Scientist: The target is a DUF5753 domain-containing protein from Actinomadura.

Target sequence: MVLPRLLWTSGFAAAAESGDGGDVWASLLRDEGRRVVVVVGEAALRTWPGSGECMAGQLAYLVEASAWSHVRFGVVLGGAAPRVPLHGFTVYDHAAVTVETFTRELTLTDAGEVASYEAIFAEYERAAVFGGQARALVEKAADDLRDALGSIH

Starting minibinder: SIRRMLEELESALGEIESNFSNESKPSGIAERIDSILNRYDVSDSNILYFYKLKIQSLYRRYRRERSPERRRRYAEDIAHYLKNFIMVLRKAQ

Here is the predicted structure of the unmutated complex.
């Protein structure tokens, strides 16, 4: 069985607009038979173009999911980014990459393009912190967001 | 088999694309797509599995939706992800 590789870098905020995106990702992450690697930039945890309440819910879910044995969750600190992130993407096995855009989700299946995205993912993965350190960063972002929402009537 | 699944899905794609504005037709076509996706095992391909989940989520929303405009948009989204599913499935052939 080929273990799945999923990368979610900066697309977290875009997924918050779509309940469909959250529902599908929740189902995928709950599938204990699939290994998932998620890497996000620290800034993405604190940059939210949509609803702050929706973001708070997604951060809480990410904290919970990061503790699951089939989920490996990493955070790239702002100073550690290996390159300027152009967009988020998801790598599926060695076979495909999806990119969510403002209008539709693109699917890339060209072997050269897939290999390039795998290499980029590996750079982000090497730069990320994992485990308790990563979870603490998400918890801090979630706490700060809740404090900010509590200050706004 | 892959060829049989592909033939059924390509037929359903053509039908749903031809009927986006017909309020009753997409319901039966979307139900057929869901049935096909449940009959064939794609769990070994993470991309096909992701698209299956995406299409089935859209189908659940389509079933609940009363607004003709939103129903049409859901049917269009189902067709979009079905096209991507078919494209990936053809490469596996």
């Amino acid at each position: 069985m080929v273990l799945p590789r999923l990368l979610w870098t900066s697309g977290f905020a875009a997924a918050a607009e779509s309940g469909d995106g959250g529902d599908v990702w929740a189902s995928l992450l709950r599938d204990e038979g699939r290994r998932v690697v998620v890497v996000v930039g620290e800034a993405a945890l604190r940059t939210w173009p949509g609803s702050g309440e929706c973001m708070a819910g997604q951060l809480a879910y990410l904290v919970e999911a990061s503790a699951w044995s089939h989920v490996r969750f990493g955070v790239v600190l702002g100073g550690a980014a290996p390159r300027v992130p152009l967009h988020g993407f998801t790598v599926y096995d060695h076979a495909a990459v999806t990119v969510e855009t403002f209008t539709r989700e693109l699917t890339l299946t060209d072997a050269g393009e897939v290999a390039s995205y795998e290499a980029i993912f590996a750079e982000y993965e090497r730069a990320a912190v994992f485990g308790g350190q990563a979870r603490a960063l998400v918890e801090k972002a979630a706490d700060d967001l809740r404090d900010a929402l509590g200050s706004i009537h | 088999s892959i060829r049989r699944m592909l033939e059924e899905l390509e037929s359903a794609l053509g039908e749903i694309e031809s009927n986006f504005s017909n309020e009753s037709k997409p319901s039966g076509i979307a139900e057929r797509i869901d049935s096909i996706l449940n009959r064939y095992d794609v769990s070994d391909s993470n991309i096909l599995y992701f698209y299956k989940l995406k299409i089935q989520s859209l189908y659940r929303r389509y079933r609940r939706e009363r607004s003709p405009e939103r129903r049409r948009r859901y049917a269009e989204d189902i067709a979009h992800y079905l096209k991507n599913f078919i494209m990936v499935l053809r490469k596996a052939q």

All structures and binding changes here are computed predictions, not measurements.

Are the binder substitutions Leu58Asp and Lys91Arg tolerated together?

Colleague: No, predicted affinity falls, so the starting design remains the current lead. Leu58, in helix 3, grazes the target's Asp20, while aspartate makes no steady contact. In helix 4, Arg91 keeps lysine's hydrogen bond and packing with the target's Thr109. Elsewhere, the binder's His80 stops packing on the target's Arg104, and its Tyr81 loses a hydrogen bond to the target's Glu105. Either substitution could be responsible.

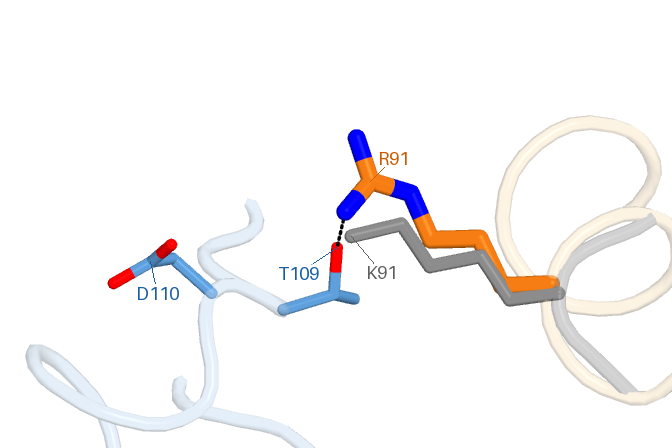
Lys91Arg beside the target's Thr109 and Asp110, with the old side chain gray, the new one orange and target residues blue. Throughout, dashed lines are the polar contacts of just the one model drawn; the text follows the consensus of the predictions, so the two can differ.

Scientist: Does binding go down after His80Phe?

Colleague: No, predicted binding stays about level, and the lead is unchanged. Both rings rest against the target's Arg104, but phenylalanine cannot make histidine's hydrogen bond to the backbone of Glu105. The binder's Arg61 gains one to the target's Gly19 backbone. Ring packing may be the main job at position 80.

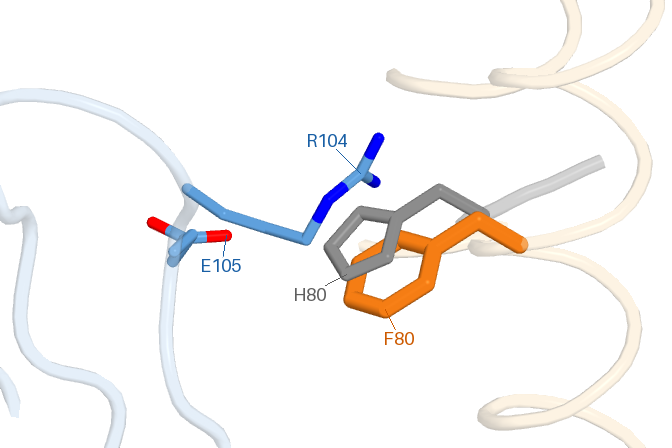
His80Phe with the target's Arg104 and Glu105.

Scientist: Do Lys54Arg and Ser57Asn make a better or a worse binder?

Colleague: A worse one in the prediction, so neither is kept. Both original helix 3 residues only brush the target around Asp20 and Val24. Arg54 forms a salt bridge with the target's Glu105, and Asn57 settles against Val24. These apparent gains do not explain the decline.

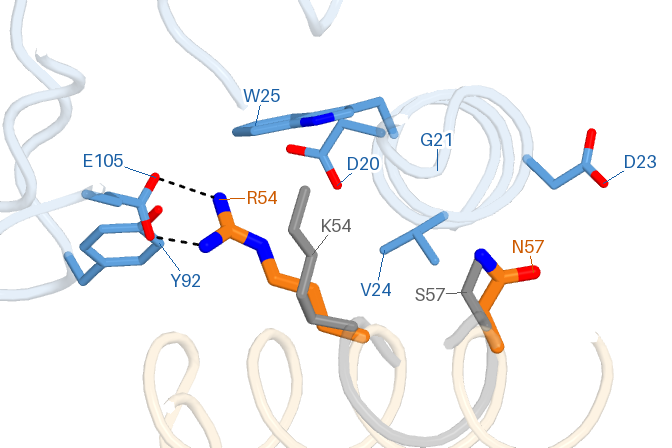
Lys54Arg and Ser57Asn near the target's Asp20, Val24 and Glu105.

Scientist: Do Tyr49Lys and Leu53Arg disrupt association?

Colleague: Yes, modelled association weakens, and the pair is dropped. In helix 3, Tyr49 lies against the target's Leu28 and Arg34, and Leu53 against Val24 and Leu28. Lys49 instead forms a salt bridge with Asp31, while Arg53 keeps Val24 and hydrogen-bonds to Ser27. The binder's Ser43 also loses its backbone hydrogen bond to Arg34. Neither new residue covers Leu28, and polar contacts may be poor compensation.

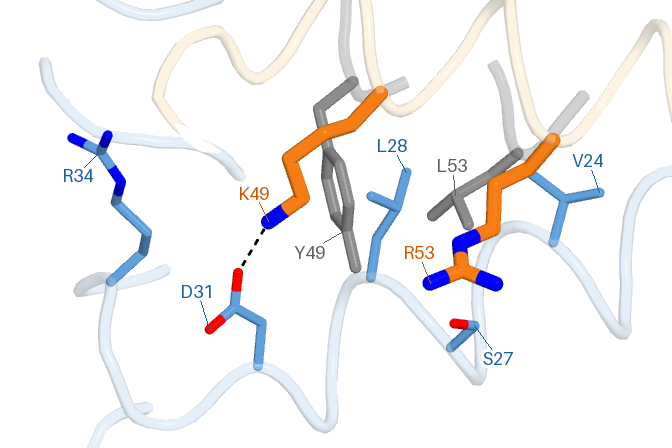
Tyr49Lys and Leu53Arg with the target's Val24, Ser27, Leu28, Asp31 and Arg34.

Scientist: Is Ser43Ala positive, negative or null for affinity?

Colleague: Most likely null, as predicted, and it is not adopted. This loop residue hydrogen-bonds to the target's Arg34 through its backbone, which alanine does too, so the serine hydroxyl seems dispensable. The binder's Tyr49 also gains a hydrogen bond to the target's Asp31.

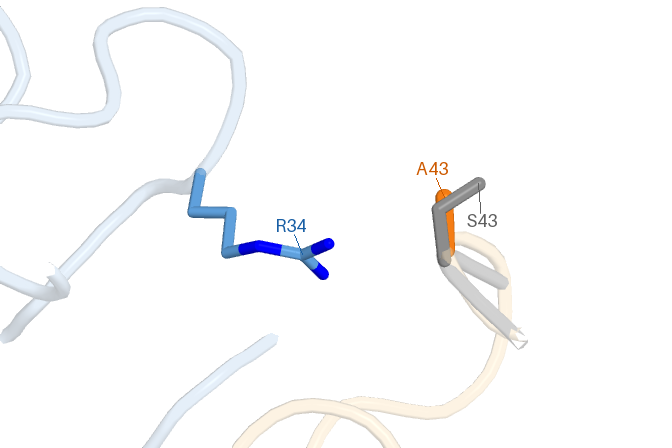
Ser43Ala beside the target's Arg34.

Scientist: Is Phe50Tyr tolerated without loss of affinity?

Colleague: Yes, and predicted affinity even improves, making this the current lead. Phe50, in helix 3, packs against the target's Val24, Tyr92 and Glu105. Tyrosine preserves all that and adds a hydrogen bond to Glu105, while the binder's His80 gains one to the target's Arg104. The site probably suits a ring that covers nonpolar surface while offering a hydroxyl to the neighboring carboxylate.

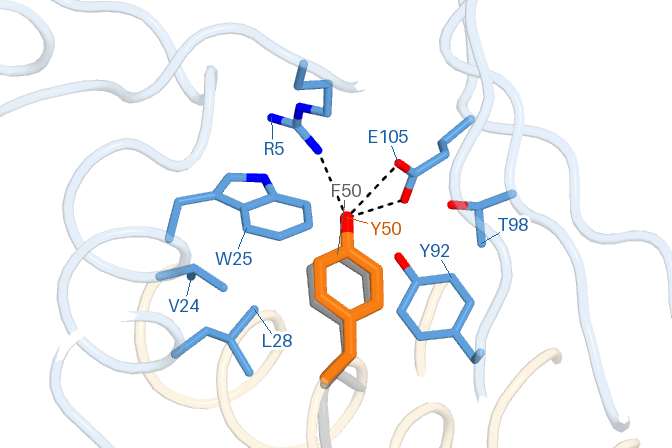
Phe50Tyr among the target's Val24, Trp25, Leu28, Tyr92 and Glu105.

Scientist: In the next step, does binding drop with Arg70Phe and Tyr81Glu?

Colleague: Yes, computed binding drops, and both are discarded. Position 70, in helix 4, has no stable target contact either way. Tyr81 packs on and hydrogen-bonds to the target's Glu105, whereas glutamate does neither and may be repelled by the like charge. The binder's His80 also lets go of Arg104 and Glu105, although its Lys54 gains a salt bridge to Glu105. Tyr81Glu is the likelier cause, but is not isolated.

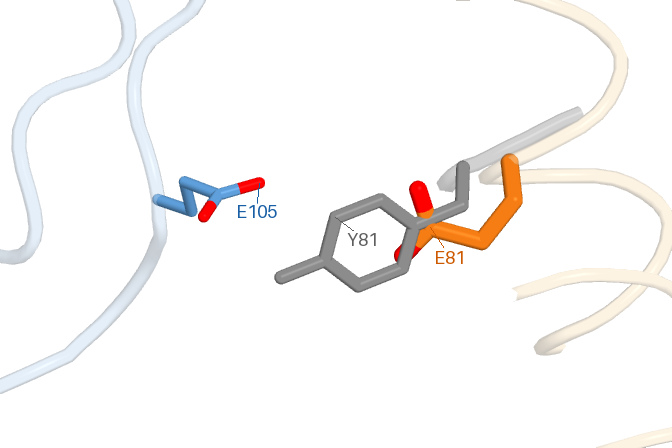
Tyr81Glu beside the target's Glu105.

Scientist: Is the binder better or worse with Lys54His and Lys91Glu?

Colleague: Worse, by prediction, so the lead stands. His54 packs against the target's Val24, which lysine only skims. Glu91 hardly reaches the target's Thr109, where lysine hydrogen-bonds to both side chain and backbone. Glutamate is shorter and cannot donate such bonds, which may matter. The binder's Ser57 and Arg60 also lose polar contacts with the target's Asp23, so the cause remains uncertain.

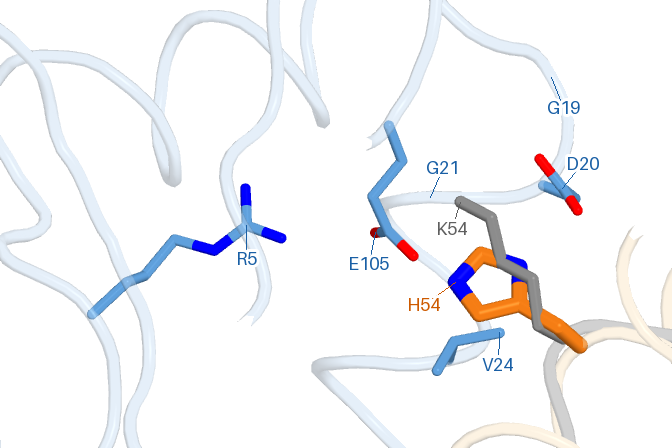
Lys54His near the target's Asp20, Gly21, Val24 and Glu105.

Scientist: Do Ile47Thr and Leu53Val interfere with association?

Colleague: Yes, predicted association is much weaker, and neither carries forward. Ile47, in helix 3, sits against the target's Tyr92 and Ala96, which the smaller, more polar threonine scarcely touches. Position 53 shifts from the target's Leu28 to Val24, and the binder's Asn46 loses its packing on Tyr92. Poorer nonpolar coverage around Tyr92 is a plausible explanation, though valine could contribute.

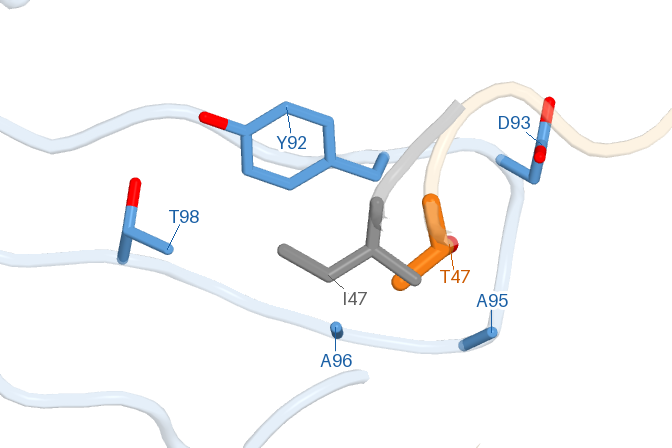
Ile47Thr with the target's Tyr92, Asp93, Ala95, Ala96 and Thr98.

Scientist: How would you rate Tyr51Leu with His80Tyr?

Colleague: Most likely positive for predicted affinity, and both join Tyr50 in the current lead. In helix 3, Leu51 gives up tyrosine's hydrogen bond to the target's Thr107 and makes only glancing contact. Tyr80 loses histidine's hydrogen bond to Arg104, but still packs there and bonds to the Glu105 backbone. Meanwhile, the binder's Asn84 comes to rest on Thr107, and its Arg61 engages the target's Gly19. The surfaces may fit together better, but neither substitution can take the credit alone.

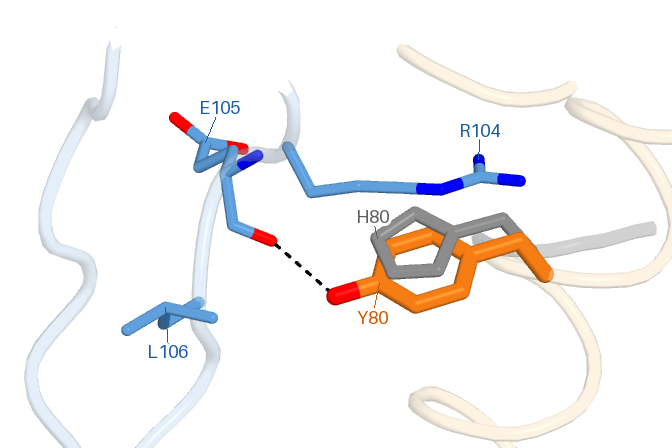
His80Tyr with the target's Arg104, Glu105 and Leu106.

Scientist: Does the lead tolerate Asn84Phe and Met87Ala?

Colleague: No, modelled affinity declines, so they are set aside. Both lie in helix 4. Phe84 packs on the target's Thr107 just as asparagine does, while Ala87 loses methionine's light touch on Thr107 and Thr109. The binder's Lys91 also stops packing on Thr109. Either a bulky ring or a shortened neighbor could unsettle this edge.

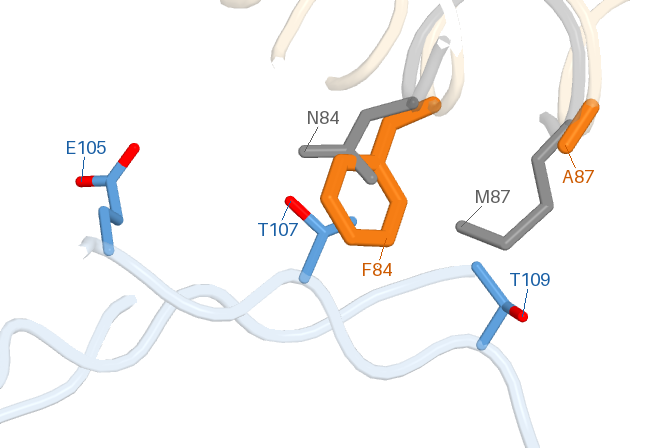
Asn84Phe and Met87Ala with the target's Glu105, Thr107 and Thr109.

Scientist: Does Tyr80Trp lower binding?

Colleague: No, predicted binding holds roughly steady, and Tyr80 stays. Tryptophan also lies against the target's Arg104 and hydrogen-bonds to the Glu105 backbone. Rings pack well on arginine's flat, charged end, and this spot seems to accept several sizes without rewarding extra bulk.

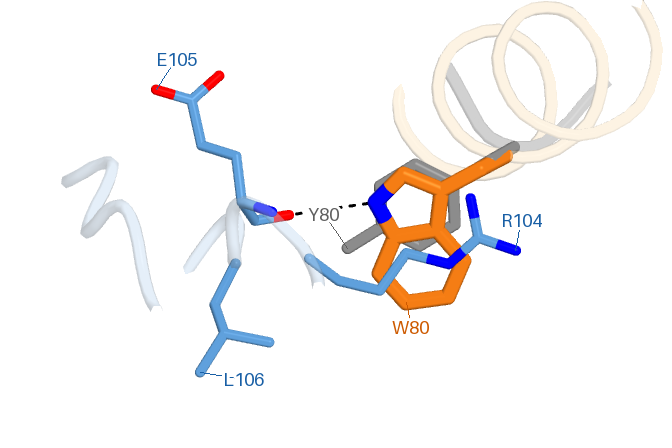
Tyr80Trp with the target's Arg104, Glu105 and Leu106.

Scientist: Does Asp77Ser give a better binder or a worse one?

Colleague: Neither; it is predicted to be comparable, and the lead keeps aspartate. Asp77, in helix 4, forms a salt bridge with the target's Arg104, while serine makes no lasting contact. The bridge apparently adds little, perhaps because water competes for both charges.

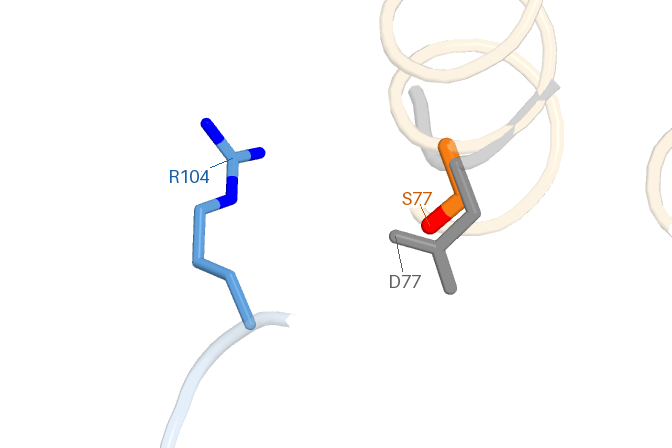
Asp77Ser near the target's Arg104.

Scientist: Is association disrupted by Ile47His and Tyr74His?

Colleague: Yes, severely in the prediction, and the pair is rejected. His47 still packs on the target's Tyr92 and Ala96, and position 74, in helix 4, has no steady contact before or after. The binder's Tyr81 loses its hydrogen bond to the target's Glu105, and its Arg61 moves from Gly19 to Asp20. Those changes hardly explain so large a drop. A polar ring may suit the patch less than isoleucine, or His74 may disturb the binder's fold.

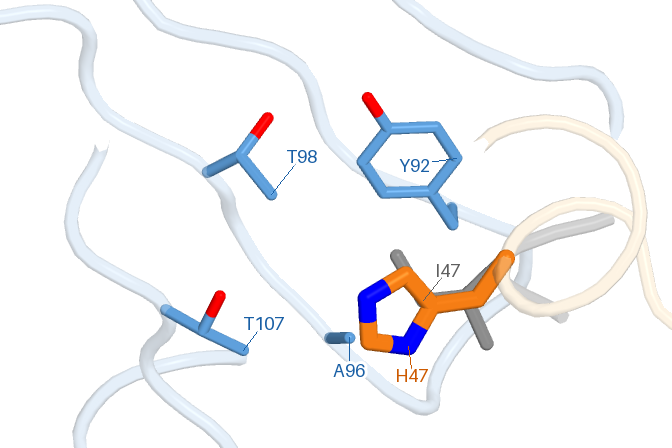
Ile47His with the target's Tyr92, Ala96, Thr98 and Thr107.

Scientist: Would you call Leu53Lys positive, negative or null?

Colleague: Most likely null for predicted affinity, so Leu53 remains. Leucine packs on the target's Val24 and Leu28, whereas lysine merely brushes Val24. That packing seems dispensable here, which suggests, without proving, that the earlier losses involving position 53 owe more to the accompanying substitutions at 49 and 47.

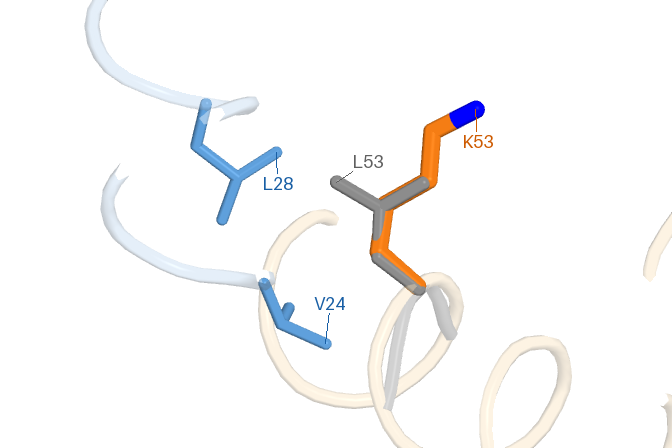
Leu53Lys with the target's Val24 and Leu28.

Scientist: Can Ile47Thr and Ser57Arg go in without costing affinity?

Colleague: No, predicted affinity falls sharply, and the lead is unchanged. This time Thr47 keeps its packing on the target's Tyr92 and Ala96. Where Ser57 just grazes the target's Val24, arginine packs on it and hydrogen-bonds to the Asp23 backbone. However, the binder's Tyr81 and Lys91 lose hydrogen bonds to the target's Glu105 and Thr109. Ile47Thr recurs in large losses, hinting that contact alone is insufficient and the side chain's nonpolar character matters.

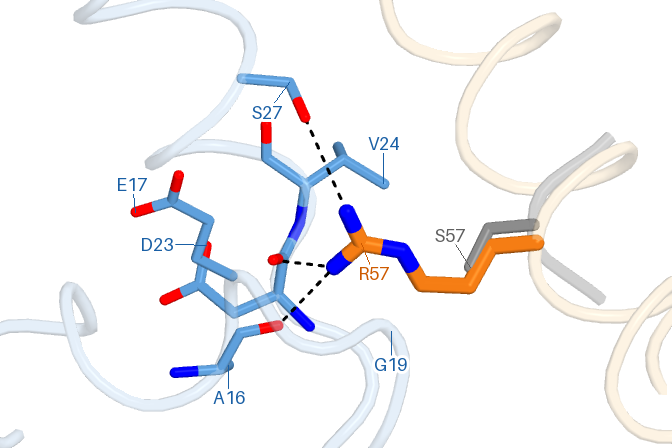
Ser57Arg near the target's Gly19, Asp23, Val24 and Ser27.

Scientist: Does binding go down with Asp77Glu?

Colleague: No, computed binding stays about level, and the substitution is not kept. Glutamate retains the charge but, with its longer side chain, fails to hold the salt bridge to the target's Arg104. As with serine, losing it seems to cost little.

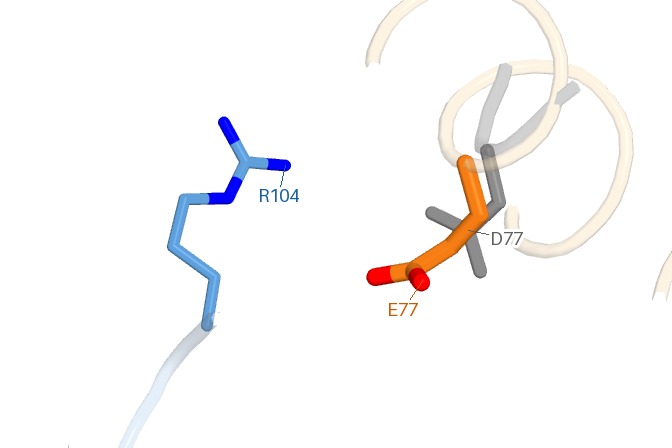
Asp77Glu near the target's Arg104.

Scientist: Do Ile47Arg and Asp77Gln leave a better or a worse binder?

Colleague: A far worse one, as modelled, so both are dropped. Arg47 leaves the target's Ala96, packs on Tyr92 and Thr98, hydrogen-bonds to Tyr92 and Thr107, and forms a salt bridge with Glu105. Meanwhile, the binder's Tyr50 loses its hold on Glu105, and its Asn46 stops packing on Tyr92. Gln77 gives up the Arg104 bridge, but that is tolerated in other steps. Arg47 is therefore the likely cause, perhaps by burying a charge and competing with Tyr50.

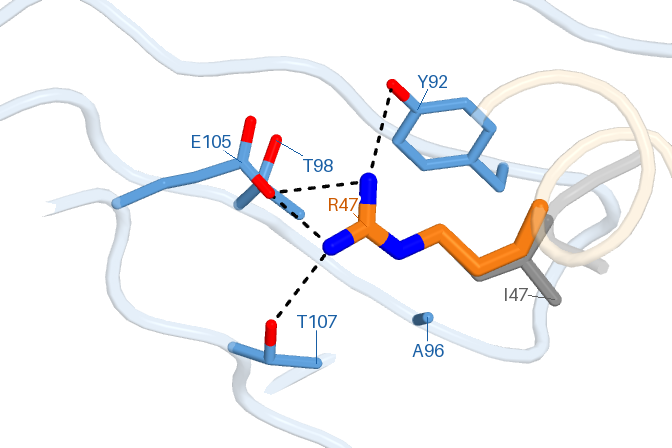
Ile47Arg with the target's Tyr92, Ala96, Thr98, Glu105 and Thr107.

Scientist: Which design is best overall?

Colleague: The one carrying Phe50Tyr, Tyr51Leu and His80Tyr, which is predicted to bind far better than the start, with a confidently modelled interface.

Final sequence: SIRRMLEELESALGEIESNFSNESKPSGIAERIDSILNRYDVSDSNILYYLKLKIQSLYRRYRRERSPERRRRYAEDIAYYLKNFIMVLRKAQ

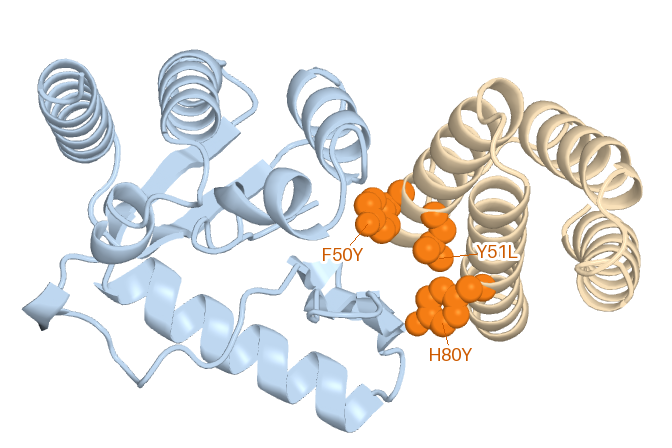
The final complex, with the target pale blue, the binder pale orange and side chains that differ from the start as orange spheres.

Scientist: What does this target want from a binder?

Colleague: The predictions favor a largely nonpolar helix 3 face with well-placed hydrogen bonds. The binder's Ile47 covers the target's Tyr92 and Ala96, and every design replacing it fares far worse, though always alongside another substitution. Tyr50 is the clearest single gain, packing among the target's Val24, Trp25, Leu28 and Tyr92 while bonding to Glu105. The binder's Asn46 hydrogen-bonds to the target's Arg34 and Asp93, and its Tyr49 covers Leu28.

In helix 4, they favor an aromatic residue at 80 against the target's Arg104, with tyrosine succeeding in combination with Leu51. More tentatively, they support keeping Tyr81 for the target's Glu105 and Lys91 for Thr109. Binder positions 43, 53 and 77 accept the single substitutions tried.

They argue against polar or charged residues at 47, against an acid facing the target's Glu105, and against trading ring packing for salt bridges. Added contacts alone are no guarantee of better predicted binding.